# Designing a minibinder against a DUF3795 domain-containing protein

The target is a DUF3795 domain-containing protein from unclassified Chloroflexota.

Target sequence: MAEMMARCGYKCSLCLIYRENLKEDPKNRRRFRDGVDKYYGDKLTLEECYCDGCMTDDSEDPVLVTKDCEVRPCAIARNIENCAYCVEYPCQTIKRKFVERPKVEEKYGSPIPEQAYRLFVMPYESKRTLDTIRGKTKRKYVG

Starting binder: SLEALEAYLESEAAEVQAILEEIDAGIKAKLKGEESSLSGYSLSELFAMRDTYQNIYDSLKDTLYDVEDLIVARKAQ

The predicted pose of the binder on its target:
Amino acid sequence: MAEMMARCGYKCSLCLIYRENLKEDPKNRRRFRDGVDKYYGDKLTLEECYCDGCMTDDSEDPVLVTKDCEVRPCAIARNIENCAYCVEYPCQTIKRKFVERPKVEEKYGSPIPEQAYRLFVMPYESKRTLDTIRGKTKRKYVG
Amino acid sequence: SLEALEAYLESEAAEVQAILEEIDAGIKAKLKGEESSLSGYSLSELFAMRDTYQNIYDSLKDTLYDVEDLIVARKAQ
């Protein structure tokens, strides 16, 4: 599968409920529902466990799992691919979407299994992804 | 039958889930410095036990998901 990243730095290609991952294995829908309930307390129906991907154009009327996302409309309005290209990065809006393993484990009450980390945390660890992109971009123009 | 297999897998998954809940409670208690039924195990042993039962649970759930999808597919015919 081609790599796919959301405007907030989430890795859609690693997200169980991204449409291409659901085509590859339909069981991913049930895995996601049960996993986010267990590790985040998020109660989703099976129907809600679906996402076309944040980069899908509005003209296609995409179905997105995050209904009230503030990042997507902001990035579109600024005509930027993702928050790493924004002069205000890291603003309070993007900071609210950061998922970090220590904070997830703190709320859960214990370290989580490594497989659970790979499925339910790692795809959403956007700060590292965005910081890396931003570092590469700044280095190109520091001449 | 698929329904009998589903019920069996649900029962097996519930038993493993109860074991995992006990292990998880033991881990949390040990991290807080509290006693539990599992105080005789080290934290490292508790993590290894959790990994073992989590793998069993995940395998049962994956099989259960397959059976549920087959039942849905049969009803749609």

Every structure and outcome here is a computed prediction, and none has been confirmed by experiment.

Trial 1. We begin with L31F/R50A/K61E, a large predicted loss. In the starting binder, L31 on the first helix rests against target P111. On the second helix, R50 hydrogen-bonds to the P111 backbone and lies against P113, while K61 forms a salt bridge with target D34. The variant has no reliable placement, so we can only infer the cause: alanine cannot supply that hydrogen bond, and glutamate would face another acid. The starting design remains our baseline.

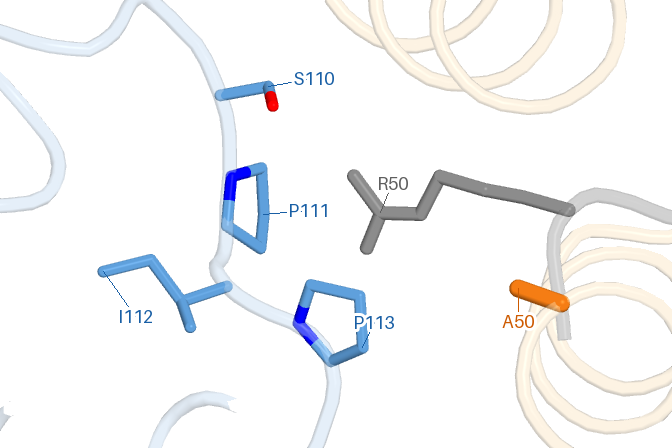
R50A beside target S110, P111, I112 and P113, with the old side chain in gray, the new one in orange and target residues in blue. Throughout, dashed lines are the polar contacts of just the one model drawn; the text goes by what most predictions agree on, which may be fewer bonds.

Trial 2. With T52E/V72E, both on the second helix, the modelled interface improves. Position 52 has no lasting contact before or after, and position 72 goes from none to just grazing target R30. Extra negative charge near that arginine may help, though so faint a contact explains little. We carry both replacements into the baseline.

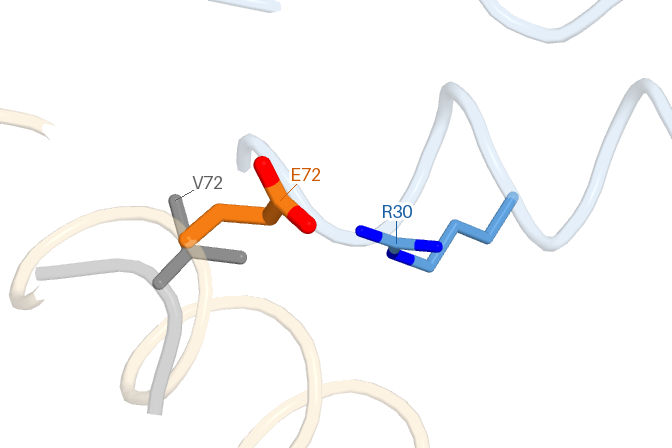
V72E near target R30.

Trial 3. K28A, on its own, is predicted to stabilize the complex. The lysine lay against G109 and S110 in a target loop, whereas alanine only brushes G109. Nearby, binder D24 gains packing and a hydrogen bond with S110, and binder I27 settles against P111, although binder D62 stops leaning on target K27. Perhaps the shorter side chain lets the first helix sit better along the loop. A28 joins the baseline.

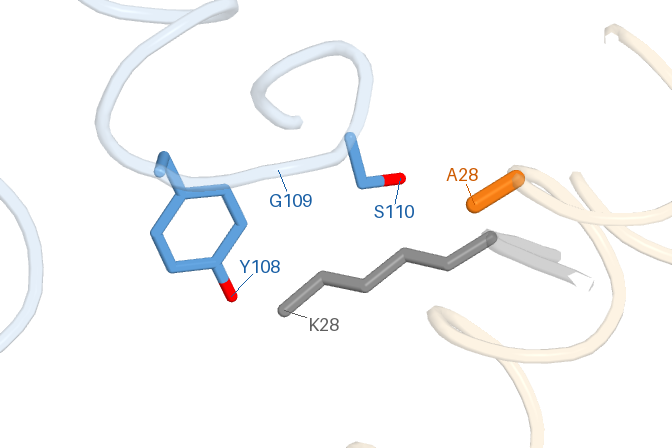
K28A beside target Y108, G109 and S110.

Trial 4. Q54Y/D62N/E68D makes the binder much less likely to bind, by the model. Midway along the second helix, Q54 only skimmed target K38, Y39 and P113; tyrosine presses against P113, Q115 and A116. Binder R50 and D51 also gain contacts. But N62 trades the salt bridge with target R31 for packing against K27, D68 loses hold of R30, and binder D24 and L31 both give up contacts. The binder seems to shift at the expense of its existing grip. The baseline stands.

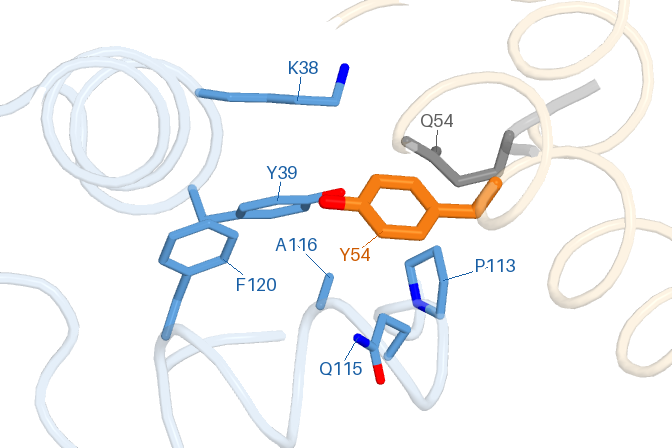
Q54Y among target K38, Y39, P113, Q115, A116 and F120.

Trial 5. D62N/E68D/R74E gives a predicted loss. N62 keeps a hydrogen bond to target R31 in place of the salt bridge, and the shorter D68 still pairs with R30 but no longer packs against it. Position 74, near the binder's end, has no persistent contact in either form. These modest changes do not tell us which replacement is responsible, and we keep none.

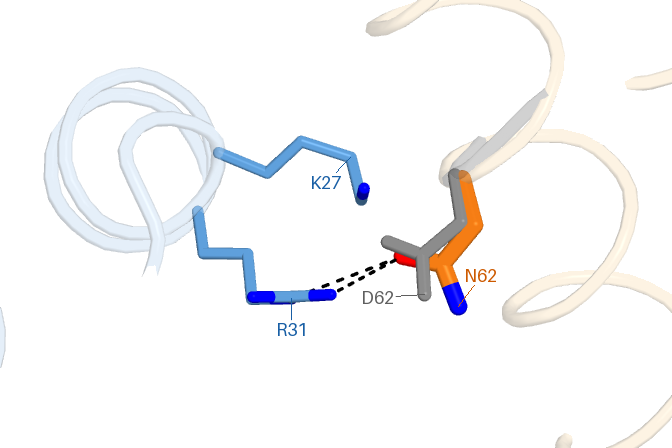
D62N with target K27 and R31.

Trial 6. D24N/A28G/D62T is predicted to destabilize the complex greatly. In the baseline, D24 packs against and hydrogen-bonds to target Y108 and S110, A28 brushes G109, and D62 pairs with R31. The variant cannot be placed with confidence. It removes two charges from the interface and puts glycine in a helix, where it tends to loosen the structure; any of these could contribute. We set it aside.

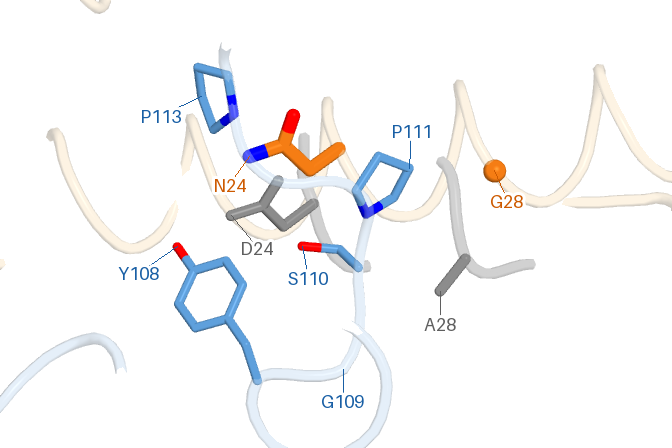
D24N and A28G along target Y108, G109, S110, P111 and P113.

Trial 7. Now Q54Y comes alone, and the modelled interface deteriorates sharply. The ring replaces glutamine's glancing contacts with packing against target P113 and Q115, while binder D24 loses its hydrogen bond to S110. In this setting, then, the tyrosine is sufficient for the loss, possibly because accommodating it disturbs the fit along the loop. The baseline keeps Q54.

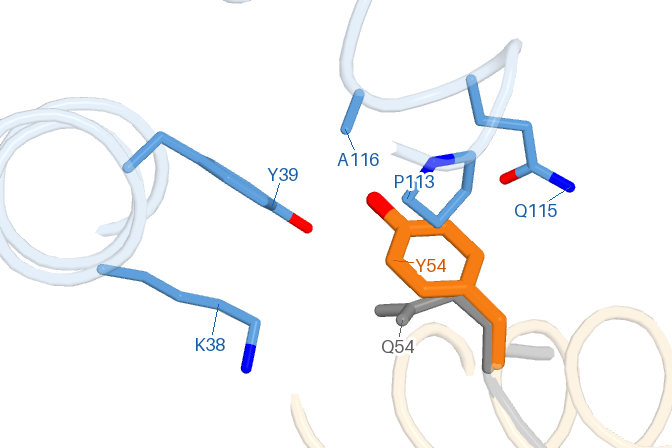
Q54Y with target K38, Y39, P113, Q115 and A116.

Trial 8. Q17N/D62N/E68D brings a predicted gain. On the first helix, Q17 had no regular partner, but N17 hydrogen-bonds to target K38. N62 and D68 behave as in trial 5, with a hydrogen bond to R31 and a salt bridge to R30. The two trials differ only in having Q17N or R74E, so the new bond is a plausible explanation, though leaving R74 intact may matter too. All three replacements enter the baseline.

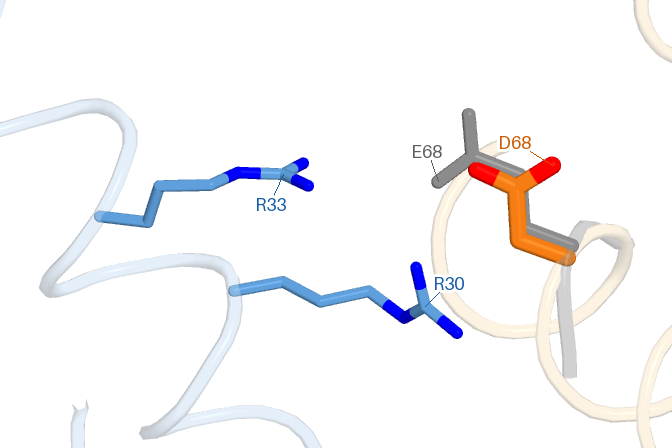
E68D with target R30 and R33.

Trial 9. Q54Y, applied to this updated baseline, again produces a large predicted loss. The tyrosine lies against target Q115 alone, giving up glutamine's light contacts with K38, Y39 and P113. No other contact is seen to go, so the size of the loss is largely unexplained. We leave the baseline unchanged.

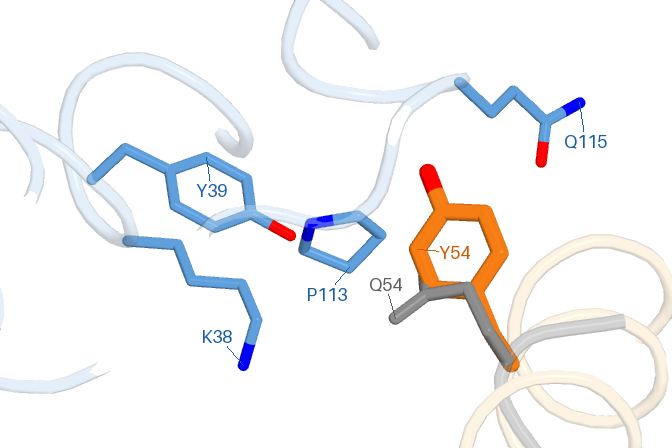
Q54Y near target K38, Y39, P113 and Q115.

Trial 10. With A28K/D66A/D68Q, the binder is far less likely to bind, by the model. Two salt bridges from the second helix disappear: A66 hardly reaches target K27, and Q68 holds R30 only through packing and a hydrogen bond. The restored K28 merely grazes G109, while binder D24 loses its bond to S110 and binder F47 leaves P111. Both ends of the interface appear to suffer, and the baseline stays.

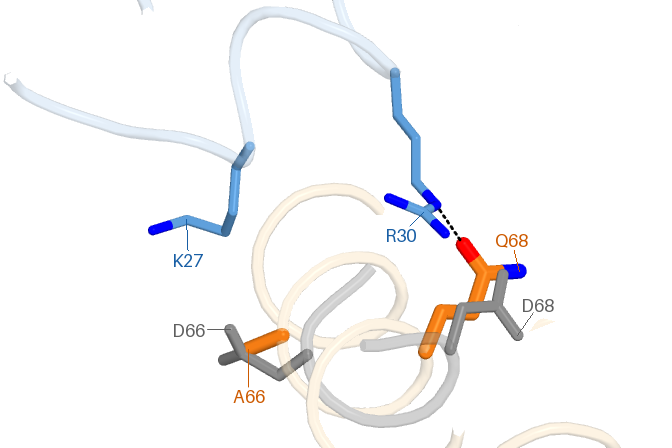
D68Q and D66A facing target K27 and R30.

Trial 11. L5R/D51N/Q54Y is predicted to stabilize the complex. Y54 again lies against target Q115, but now N51, one helical turn away, hydrogen-bonds to that same glutamine, where D51 had no steady partner. Binder K61 also gains packing against D34. Position 5, early in the first helix, has no stable contact either way. Comparison with trial 9 shows that one or both companion replacements reverse the outcome. N51 is the likelier candidate, since its amide can donate a hydrogen bond, but it is never isolated. We adopt all three.

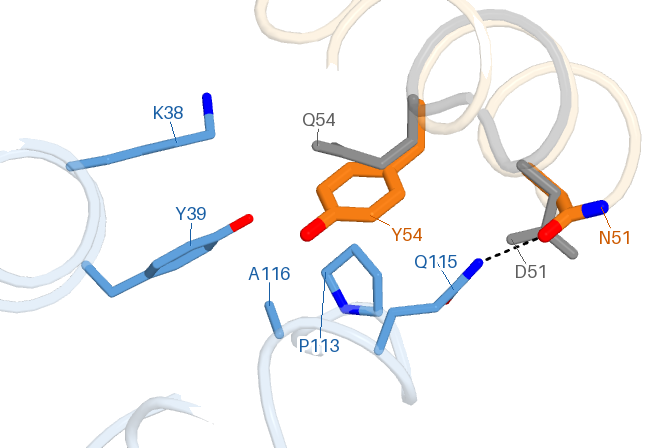
Q54Y and D51N with target K38, Y39, P113, Q115 and A116.

Trial 12. Under R50S/Y65F, the modelled interface deteriorates severely. Baseline Y65 lies across K27, R30, R31 and D34 on a target helix and hydrogen-bonds to D34. Phenylalanine keeps the ring but lacks the hydroxyl, and serine is probably too short to bond to the P111 backbone as R50 does. With no dependable structure for the variant, we cannot separate the two effects. Neither replacement is kept.

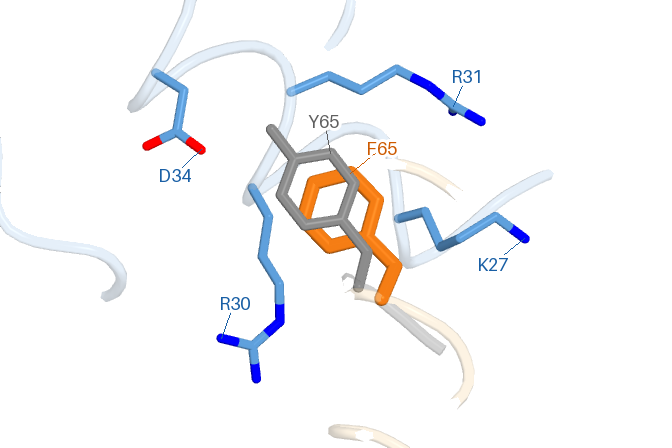
Y65F, laid onto the baseline's pose, with target K27, R30, R31 and D34.

Trial 13. A large predicted loss follows I27G/D68E/E72Q. Glycine removes binder I27's packing against target P111; binder L31 leaves that proline too, and D24 loses Y108. E68 retains the salt bridge to R30 without the packing, and Q72 loses its faint touch there. New contacts from binder R50 to P111 and N51 to E114 do not compensate. Loosening of the first helix from the target is a reasonable reading. The baseline holds.

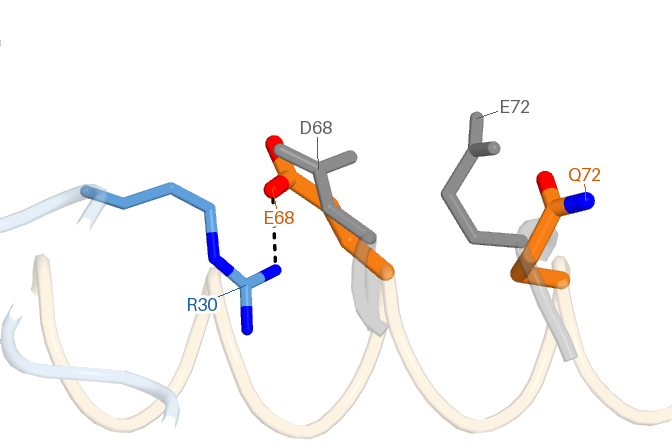
D68E and E72Q near target R30.

Trial 14. N51Y/Y65F/D68V is predicted to destabilize the complex substantially, and its position on the target is uncertain. Each replacement removes a polar group the baseline uses: the N51 amide bonded to target Q115, the Y65 hydroxyl bonded to D34, and the D68 carboxylate paired with R30. Greasier side chains presumably suit these polar partners poorly. We discard the variant.

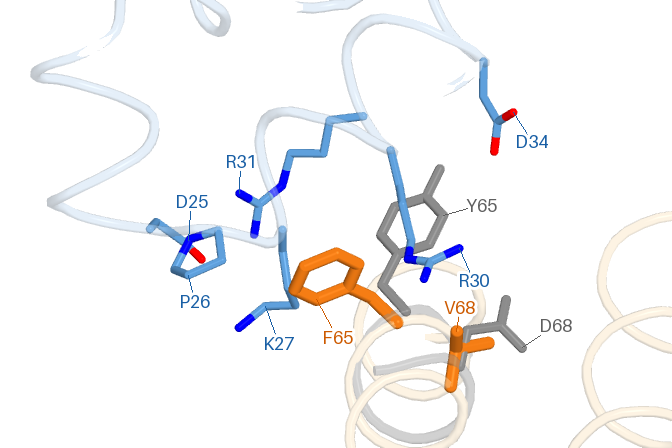
Y65F and D68V, laid onto the baseline's pose, with target K27, R30, R31 and D34.

Trial 15. The binder carrying I27Q/R50W is much less likely to bind, by the model. Both positions meet target P111 in the baseline, I27 through nonpolar packing and R50 through a hydrogen bond to its backbone. No convincing arrangement emerges for the variant. Glutamine may be too polar for the proline ring, and rigid tryptophan may be unable to mimic arginine's reach. We retain I27 and R50.

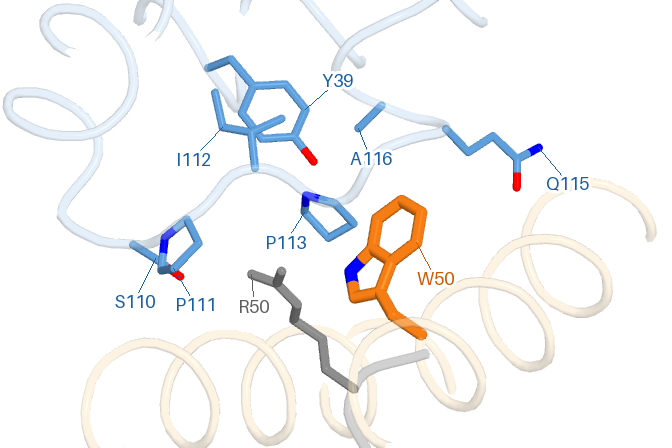
R50W beside target S110, P111, I112 and P113.

Trial 16. For F47L/Y54F/Y65L, we see a large predicted loss. These second-helix aromatics normally rest against target P111, Q115 and the patch from K27 to D34, respectively. The replacements remove the rings at 47 and 65 and the hydroxyls at 54 and 65. The variant's placement is unresolved, but the result suggests that hydrophobicity alone is insufficient across these sites. The baseline is unchanged.

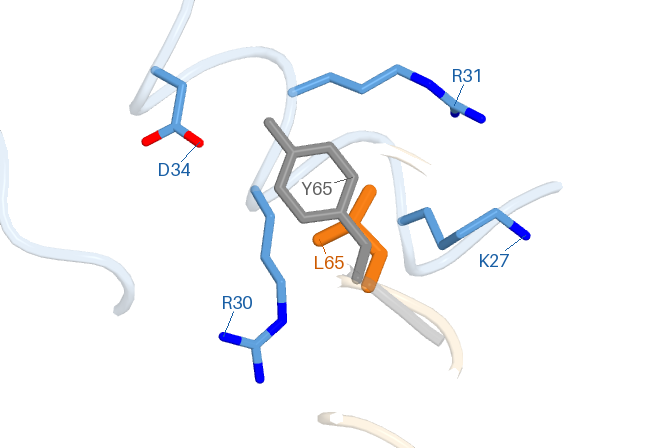
Y65L, laid onto the baseline's pose, with target K27, R30, R31 and D34.

Trial 17. The modelled interface deteriorates greatly with R50M/Y54E/D66A. Methionine is long but cannot donate R50's hydrogen bond to target P111, glutamate removes the ring lying against Q115, and alanine cannot pair with K27. The model finds no trustworthy fit, so these remain chemical expectations. We carry none forward.

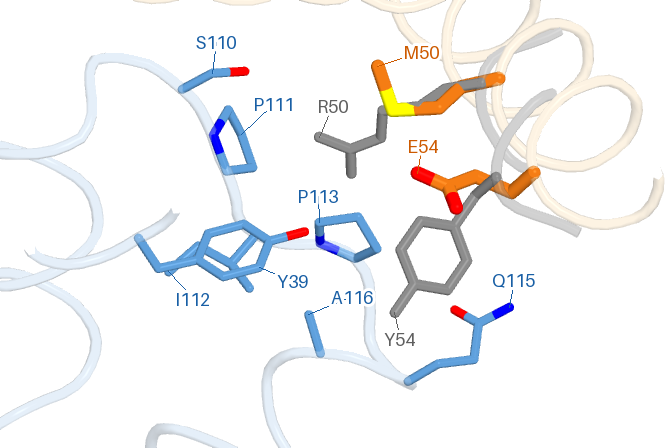
Y54E and R50M, laid onto the baseline's pose, with target P111, P113 and Q115.

Trial 18. R50V/D66Q/D69Q is predicted to destabilize the complex severely. Baseline D66 and D69 form salt bridges with target K27 and R30. Glutamines stay polar but give up that charge pairing, while valine cannot make R50's bond to P111. The variant has no well-defined position, and either kind of change could be responsible. We keep the baseline.

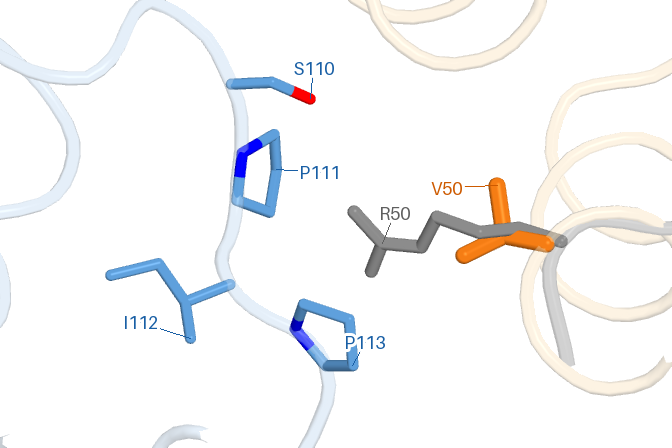
R50V, laid onto the baseline's pose, beside target S110, P111, I112 and P113.

Trial 19. D24E/A25E/Y54D gives a large predicted loss. Baseline D24 fits against target Y108 and S110, hydrogen-bonding to both and also reaching S110 through its backbone. Glutamate preserves the charge but may be too long for that arrangement. A25 has no steady contact, and aspartate at 54 removes the ring against Q115. Lacking a credible structure, we cannot apportion the loss, and the baseline stands.

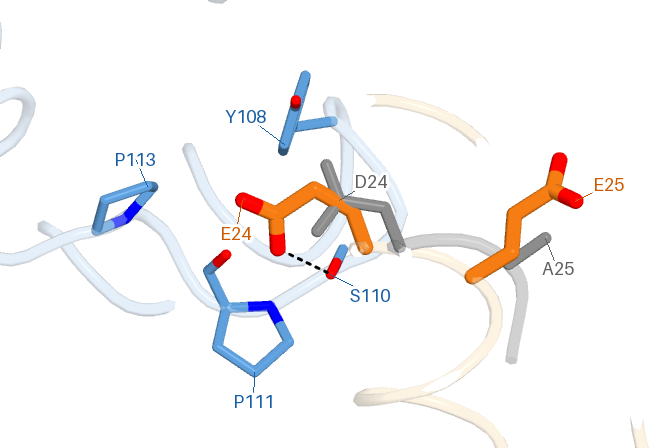
D24E and A25E near target Y108, S110, P111 and P113.

The best design overall is therefore the one from trial 11, carrying L5R/Q17N/K28A/D51N/T52E/Q54Y/D62N/E68D/V72E. Its interface is confidently predicted, and by the model it is far more likely to bind than the starting design.

Final binder: SLEAREAYLESEAAEVNAILEEIDAGIAAKLKGEESSLSGYSLSELFAMRNEYYNIYDSLKNTLYDVDDLIEARKAQ

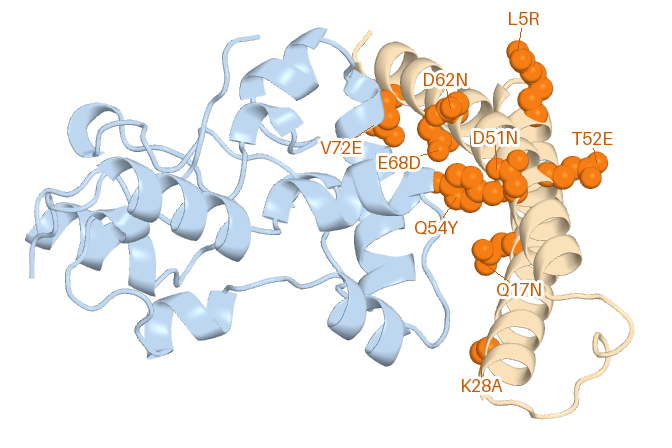
The whole final complex, with the target in pale blue, the binder in pale orange and side chains that differ from the start as orange spheres.

So what does this target want? The predictions favor a binder that holds two patches at once. Along the target stretch from Y108 to P113, they favor a short hydrogen-bonding acid at binder position 24, a small alanine at 28, and nonpolar I27, L31 and F47 against P111. Binder R50 adds a long hydrogen-bond donor that reaches the loop's backbone. Beside the loop, N51 and Y54 meet target Q115, but the tyrosine is favored only in the company of L5R/D51N.

On the target's charged helix, the predictions favor complementary charges around a tyrosine. Binder D66 pairs with K27, D68 and D69 with R30, and K61 with D34, while Y65 supplies both a broad ring and a hydroxyl. Neutral asparagines serve at 62 and 17, bonding to target R31 and K38.

The predictions argue against a long lysine at 28, glycine in the first helix's contact face, and neutralizing the acids at 66, 68 and 69. Every variant that replaces binder D24, I27, R50 or Y65 is also a large predicted loss. Apart from K28A and Q54Y, these replacements come only in combinations, so the evidence is stronger for preserving the whole arrangement than for any single position.